# Design review: a nanobody against a Romboutsia helix-turn-helix

The target is a helix-turn-helix from Romboutsia, possibly one domain of a larger protein. The site spans its N-terminal helix, a helix near its C-terminus and the adjoining loops.

Target sequence: MGLRILKSKRALFGLTQVKVANMMGMNTKTYNLKENGRVDFSLEEVVKISKVLNLNIKEVNEIFLNLDIEN

Starting nanobody (122 residues): QVQLQESGGGLVQAGDSLRLSCTTSGSGFSILASGWFRQAPGEEREFGASIQWTGNLYYADSVKGRFTISRDNAKNTVYLQMNSLKAEDTAVYYCAADIIYASSGTASELYWGQGTQVTVSS

Predicted starting complex, target first:
């Protein structure tokens, strides 16, 4: 699942879920549920996490959208 | 086109040391962070260690004190020194790097190597 990409990128930068949740303006439990796929990210949250983790459009699609686009 | 190539894996006995290397090739890029993940059979890929472009180091608790990450910027190479290896360290070790191309502005993308097998016999 694309959320493994999100988790890996967060871990690579040494960011805890607590820290990312704070940067996102959400409590840690909510962030944990979203990162584990129990609760969806809203579109606004997708934009925000993409800035936090420097995600490009390809990664945003792989993690969140899964659109069938020809590369 | 960026490519990551791991080397240094193999079969060793418990208590031994190994050093893994990961070289990033290509042009027109900068590395924001590099690191090592590992995946044991039947397990999810897990974080091991990382090094930021700033020099900051991060380690998973399971390897802290035994593994050391370092880099050689002139060679675009990141190393994982693994000491006091245990059977539970047996896994495929993947190099990862967060790469930014000059043409992309501030956006970056995570790249992976093909993996190198480390097997620790008891």
């Amino acid at each position: 699942m694309g959320l493994r990409i999100l988790k890996s990128k967060r871990a690579l930068f040494g960011l805890t879920q607590v820290k990312v949740a704070n940067m996102m303006g959400m409590n840690t439990k909510t962030y944990n549920l979203k990162e584990n796929g129990r609760v969806d990210f809203s579109l606004e949250e997708v934009v925000k996490i993409s800035k936090v983790l420097n995600l490009n459009i390809k990664e945003v699609n792989e993690i969140f959208l899964n659109l069938d686009i020809e590369n | 086109q960026v490519q990551l190539q791991e080397s240094g894996g193999g079969l060793v006995q418990a208590g031994d040391s190994l050093r893994l290397s990961c070289t990033t090739s290509g042009s027109g890029f900068s590395i924001l962070a590099s690191g090592w993940f590992r995946q044991a059979p039947g397990e999810e890929r897990e974080f091991g260690a990382s090094i930021q472009w700033t020099g900051n180091l991060y380690y998973a608790d399971s390897v802290k004190g035994r593994f050391t990450i370092s880099r050689d910027n002139a060679k675009n190479t990141v190393y994982l020194q693994m000491n006091s290896l245990k059977a539970e360290d047996t896994a495929v070790y993947y190099c990862a790097a967060d790469i930014i191309y000059a043409s992309s502005g501030t956006a970056s993308e995570l790249y992976w190597g093909q993996g190198t097998q480390v097997t620790v016999s008891s």

Numbering runs sequentially along each chain, without an antibody scheme. All structures and outcomes came from computational prediction, not from an assay. Each candidate was built on and compared with the parent, the best design so far. Mutations are always in the binder.

## 1. S34N+Y58F

Binder S34 in CDR1 grazed target L12, and binder Y58 in CDR2 rested against target F13 and G14. The candidate ranked level with the parent and was not kept. Both contacts persisted, although binder L32 no longer packed on target F13. The tyrosine hydroxyl appeared dispensable.

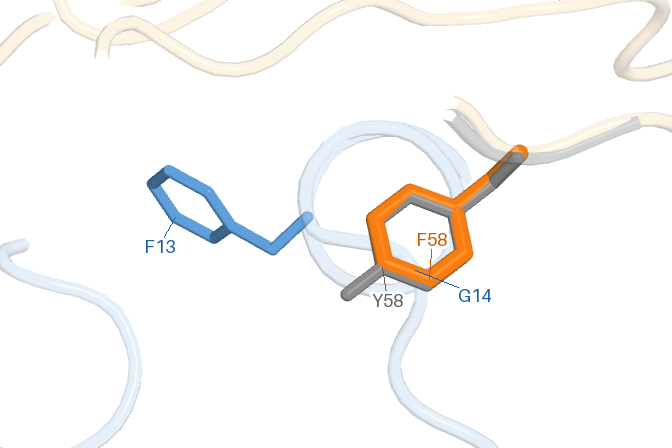
Y58F beside target F13 and G14, with the old side chain gray, the new one orange and target residues blue. Throughout, dashed lines are the polar contacts of just the one model drawn; a bond that most other predictions lack is treated as absent in the text.

## 2. A107Q+S108Y

In CDR3, A107 packed against target N56, while S108 hydrogen-bonded to target K9 and the backbone of N54. The predicted effect was negative. No reliable pose emerged, possibly because the larger side chains crowded a closely fitted loop.

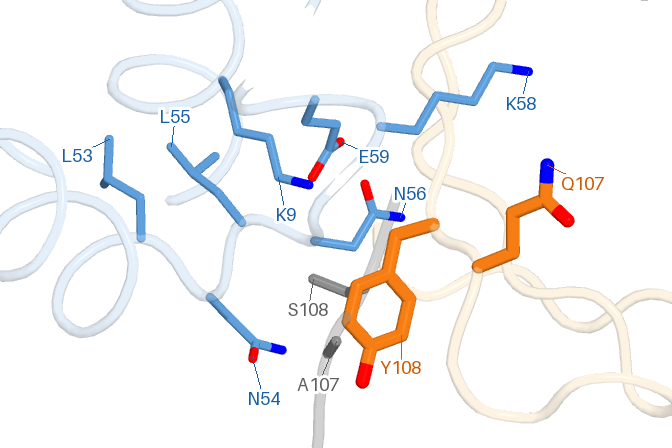
A107Q+S108Y near target K9, N54 and N56.

## 3. D98T+S108D

D98 in CDR3 formed a salt bridge with target K9 and touched F13; S108 also bonded to that lysine. This pair scored below the parent, and its placement was uncertain. Moving the negative charge to binder position 108 apparently could not replace the original arrangement.

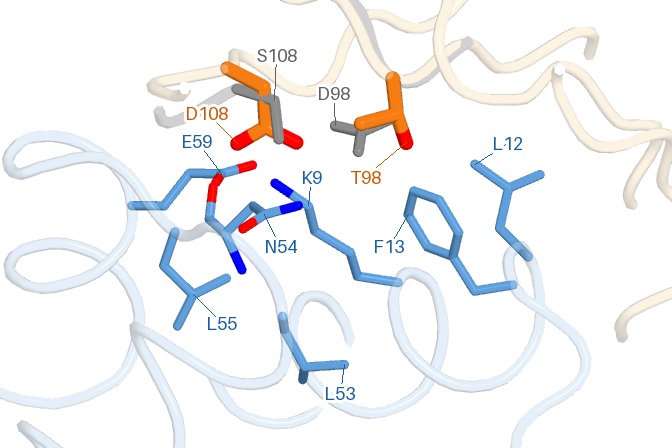
D98T+S108D laid onto the parent's pose, with target K9, F13 and N54.

## 4. S50G+S108G

S50 in CDR2 packed against target L12 and hydrogen-bonded to its backbone, while S108 linked target K9 and N54. The candidate was predicted to bind more weakly and had no dependable pose. Glycine adds no bulk, so lost hydroxyls or extra flexibility were likelier causes than crowding.

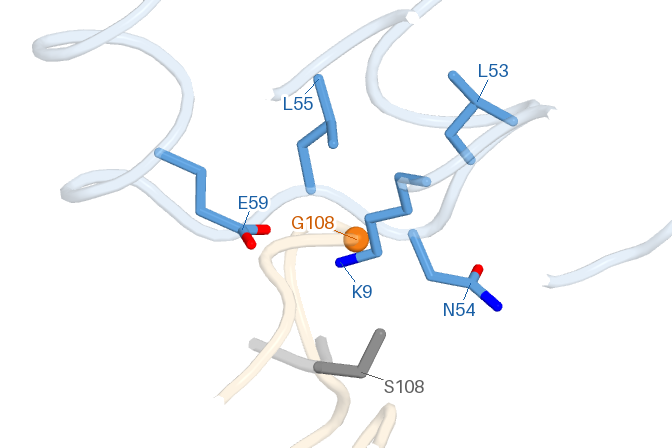
S108G laid onto the parent's pose, near target K9 and N54.

## 5. S50R+Y58R

These CDR2 residues covered target L12, F13 and G14. The double arginine ranked lower and could not be placed with confidence. Two long, charged side chains probably suited this largely nonpolar patch poorly.

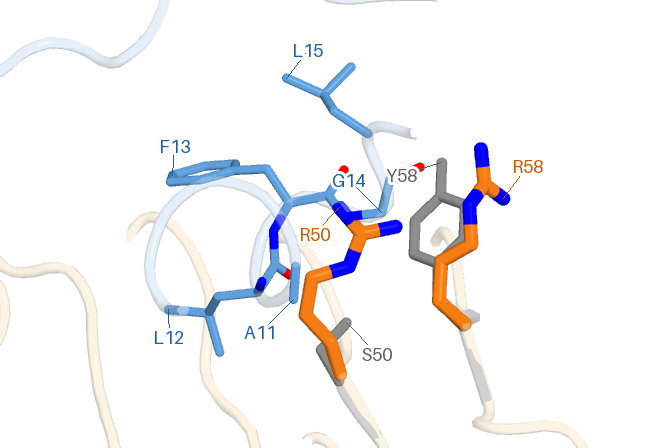
S50R+Y58R laid onto the parent's pose, facing target L12, F13 and G14.

## 6. A107G+E109K

A107 lay against target N56. Its CDR3 neighbor E109 hydrogen-bonded to that asparagine, packed on target K58 and E59, and formed a salt bridge with K58. The predicted effect was strongly positive, and this candidate became the parent.

K109 kept the packing but formed its salt bridge with target E62, while G107 only brushed target N54, L55 and N56. Binder D98 gained packing on target K9, and binder L110 on target S8. Lysine may have better suited the acidic E59 and E62 of the target, and glycine may have let the loop settle, but their contributions were not separated.

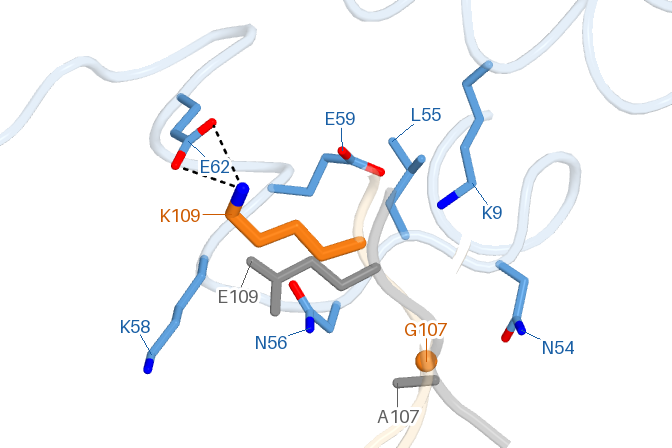
A107G+E109K with target N56, K58, E59 and E62.

## 7. S50L+S108T

S50 held the backbone of target L12, and S108 now bonded to target N56 as well as K9 and N54. The candidate scored far below the new parent, with no trustworthy pose. Leucine removed one hydroxyl; threonine kept the other but added a branch that may not have fitted.

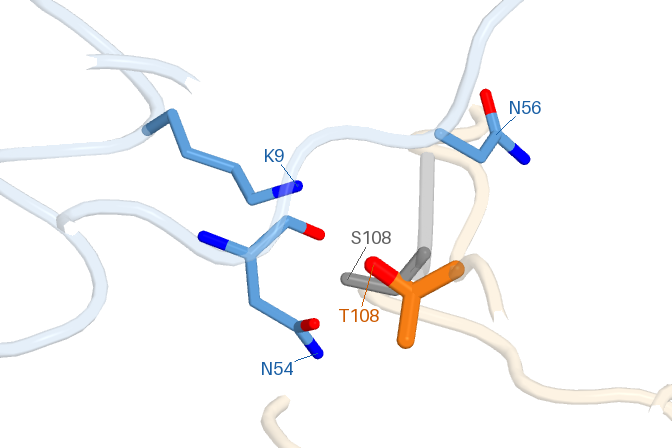
S108T laid onto the parent's pose, among target K9, N54 and N56.

## 8. T106N+S108I

T106 in CDR3 made only slight contact with target N56, whereas S108 sat at the center of a hydrogen-bond network. The result ranked much lower, and its binding mode was unresolved. Isoleucine, bulky and lacking a hydroxyl, was the likelier cause.

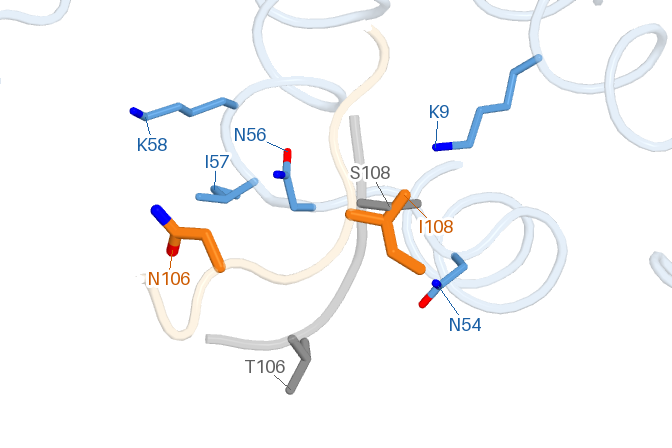
T106N+S108I laid onto the parent's pose, near target K9, N54 and N56.

## 9. S50D+G107R

S50 bonded to the backbone of target L12, and G107 skimmed the target's N54–N56 loop. Predicted binding was far weaker, without a credible pose. Aspartate normally cannot donate a hydrogen bond to a backbone carbonyl, and arginine may have lacked room.

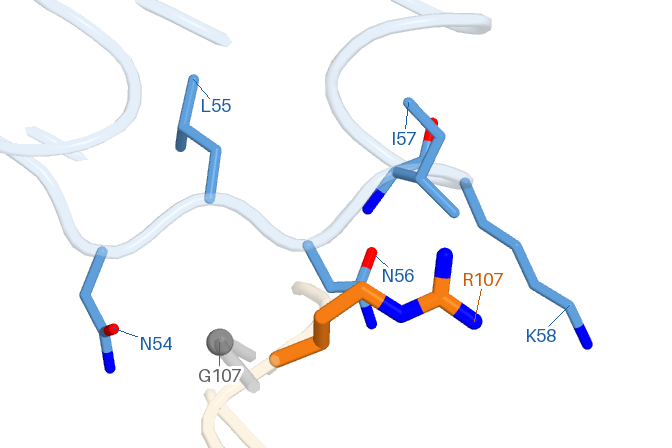
G107R laid onto the parent's pose, beside target N54, L55 and N56.

## 10. A33F+S50T

A33 in CDR1 nestled against target L12 and F13, with S50 also touching that leucine. The predicted effect was strongly negative, and no convincing complex formed in the model. Both mutations added volume around one target residue, suggesting overpacking.

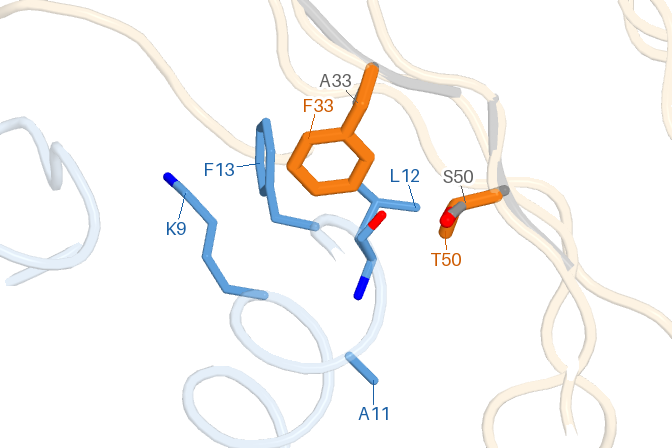
A33F+S50T laid onto the parent's pose, around target L12 and F13.

## 11. Y58S+S108F

Binder Y58 covered target F13 and G14, and S108 bridged target K9, N54 and N56. This candidate fell far below the parent and lacked a reliable pose. One aromatic ring was removed and another inserted into a polar network; the insertion plausibly cost more.

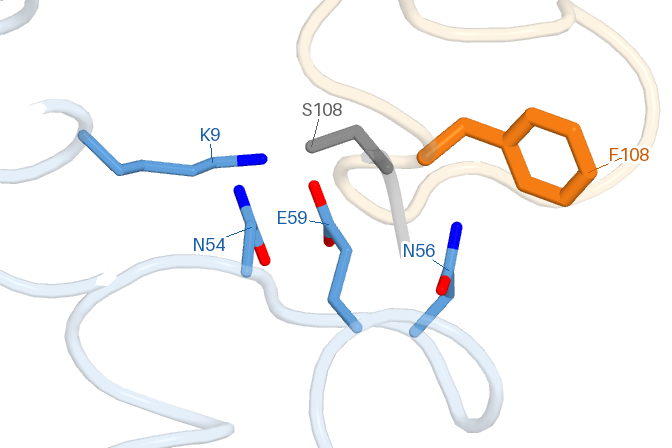
S108F near target K9, N54 and N56.

## 12. A33M+D98E

A33 touched target L12 and F13. D98 paired with target K9 and packed on F13, close to the like-charged target E59. The pair ranked much lower, with its placement in doubt. Charge was conserved, so the added length at either position was the likely problem.

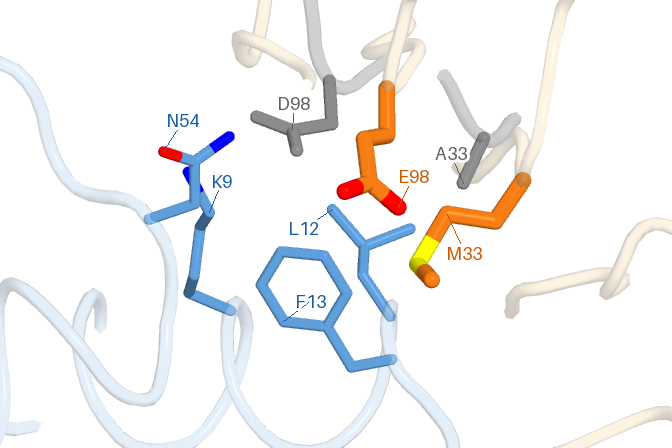
A33M+D98E with target K9, L12 and F13.

## 13. S50N+G107K

S50 sat against target L12, and G107 lay lightly along target N54–N56. The candidate was predicted to bind much more weakly, and its pose was uncertain. Asparagine can donate hydrogen bonds, but its size or geometry may have been unsuitable, as may lysine's bulk.

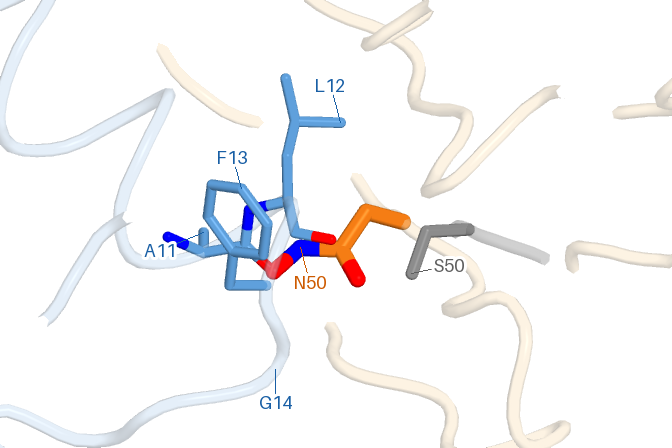
S50N beside target A11, L12 and F13.

## 14. S34I+S104Q

S34 made marginal contact with target L12, while S104 in CDR3 had no consistent target contact. The candidate scored above the parent and replaced it. I34 still only grazed that leucine, and Q104 just reached target N56 and K58. These faint contacts did not explain the gain.

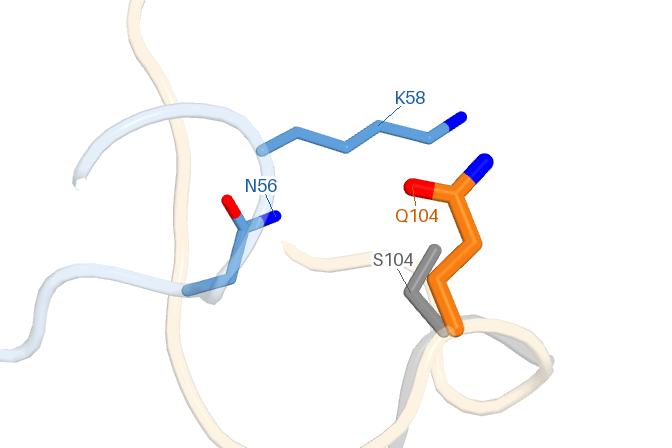
S104Q near target N56 and K58.

## 15. Y58N+I100R

Binder Y58 packed on target F13 and G14, and I100 in CDR3 had no stable partner on the target. The predicted effect was positive, and both mutations were carried forward.

Binder N58 touched only target G14, and R100 still made no lasting contact. However, the backbone of binder T106 and the side chain of S108 each gained a hydrogen bond to target N54. An indirect adjustment of CDR3 was plausible, though neither mutation could be credited alone.

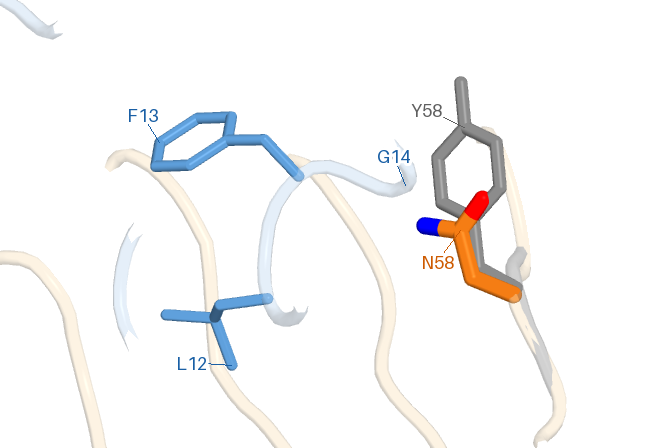
Y58N beside target L12, F13 and G14.

## 16. N58Y+K109E

Binder N58 rested on target G14, and K109 formed a salt bridge with target E62. Restoring both starting residues ranked lower, so the parent stood.

Binder Y58 regained target F13, and E109 recovered its bonds to target N56 and K58. The bridge to target E62 disappeared, as did binder F37's packing on target L12. This supported keeping the asparagine and lysine together, without showing which mattered more.

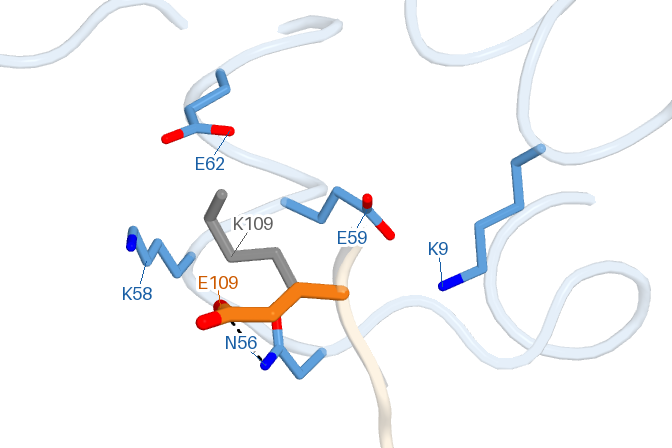
K109E with target N56, K58, E59 and E62.

## The final design

Candidate 15 was the best overall, carrying S34I+Y58N+I100R+S104Q+A107G+E109K. It ranked far above the start, with a confidently predicted interface.

Final sequence: QVQLQESGGGLVQAGDSLRLSCTTSGSGFSILAIGWFRQAPGEEREFGASIQWTGNLNYADSVKGRFTISRDNAKNTVYLQMNSLKAEDTAVYYCAADIRYASQGTGSKLYWGQGTQVTVSS

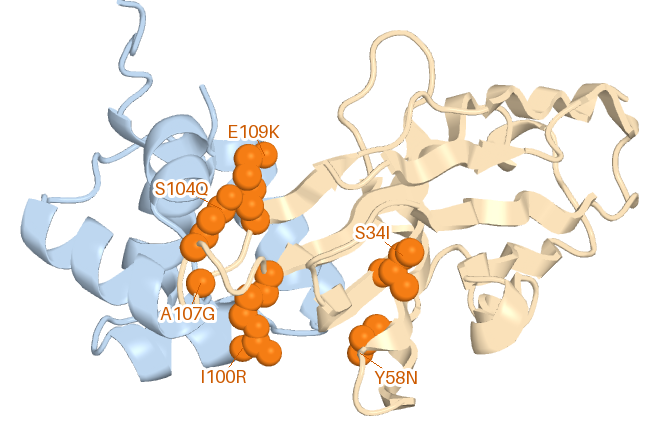
The final complex, with the target pale blue, the binder pale orange and side chains that differ from the start as orange spheres.

## What the target wants

At target A11–G14, the predictions favored small binder residues, A33 and S50, surrounded by the packing of L32, F37, F47 and Q52. Binder L110 and W112 covered target S8. An aromatic ring was not required at binder position 58, where asparagine served.

At target K9 and N54–N56, they favored the short carboxylate of binder D98 and the hydrogen bonds of S108, with glycine at position 107. Beside target E59 and E62, they leaned toward lysine at binder position 109. Binder positions 34, 100 and 104 accepted change while contributing little direct contact.

The predictions argued against replacing binder S50, D98 or S108, and against enlarging positions 33 or 107. Every candidate that did so ranked lower and lost a dependable pose. Because mutations came in pairs, these position-by-position preferences remain inferences, best supported for the two serines.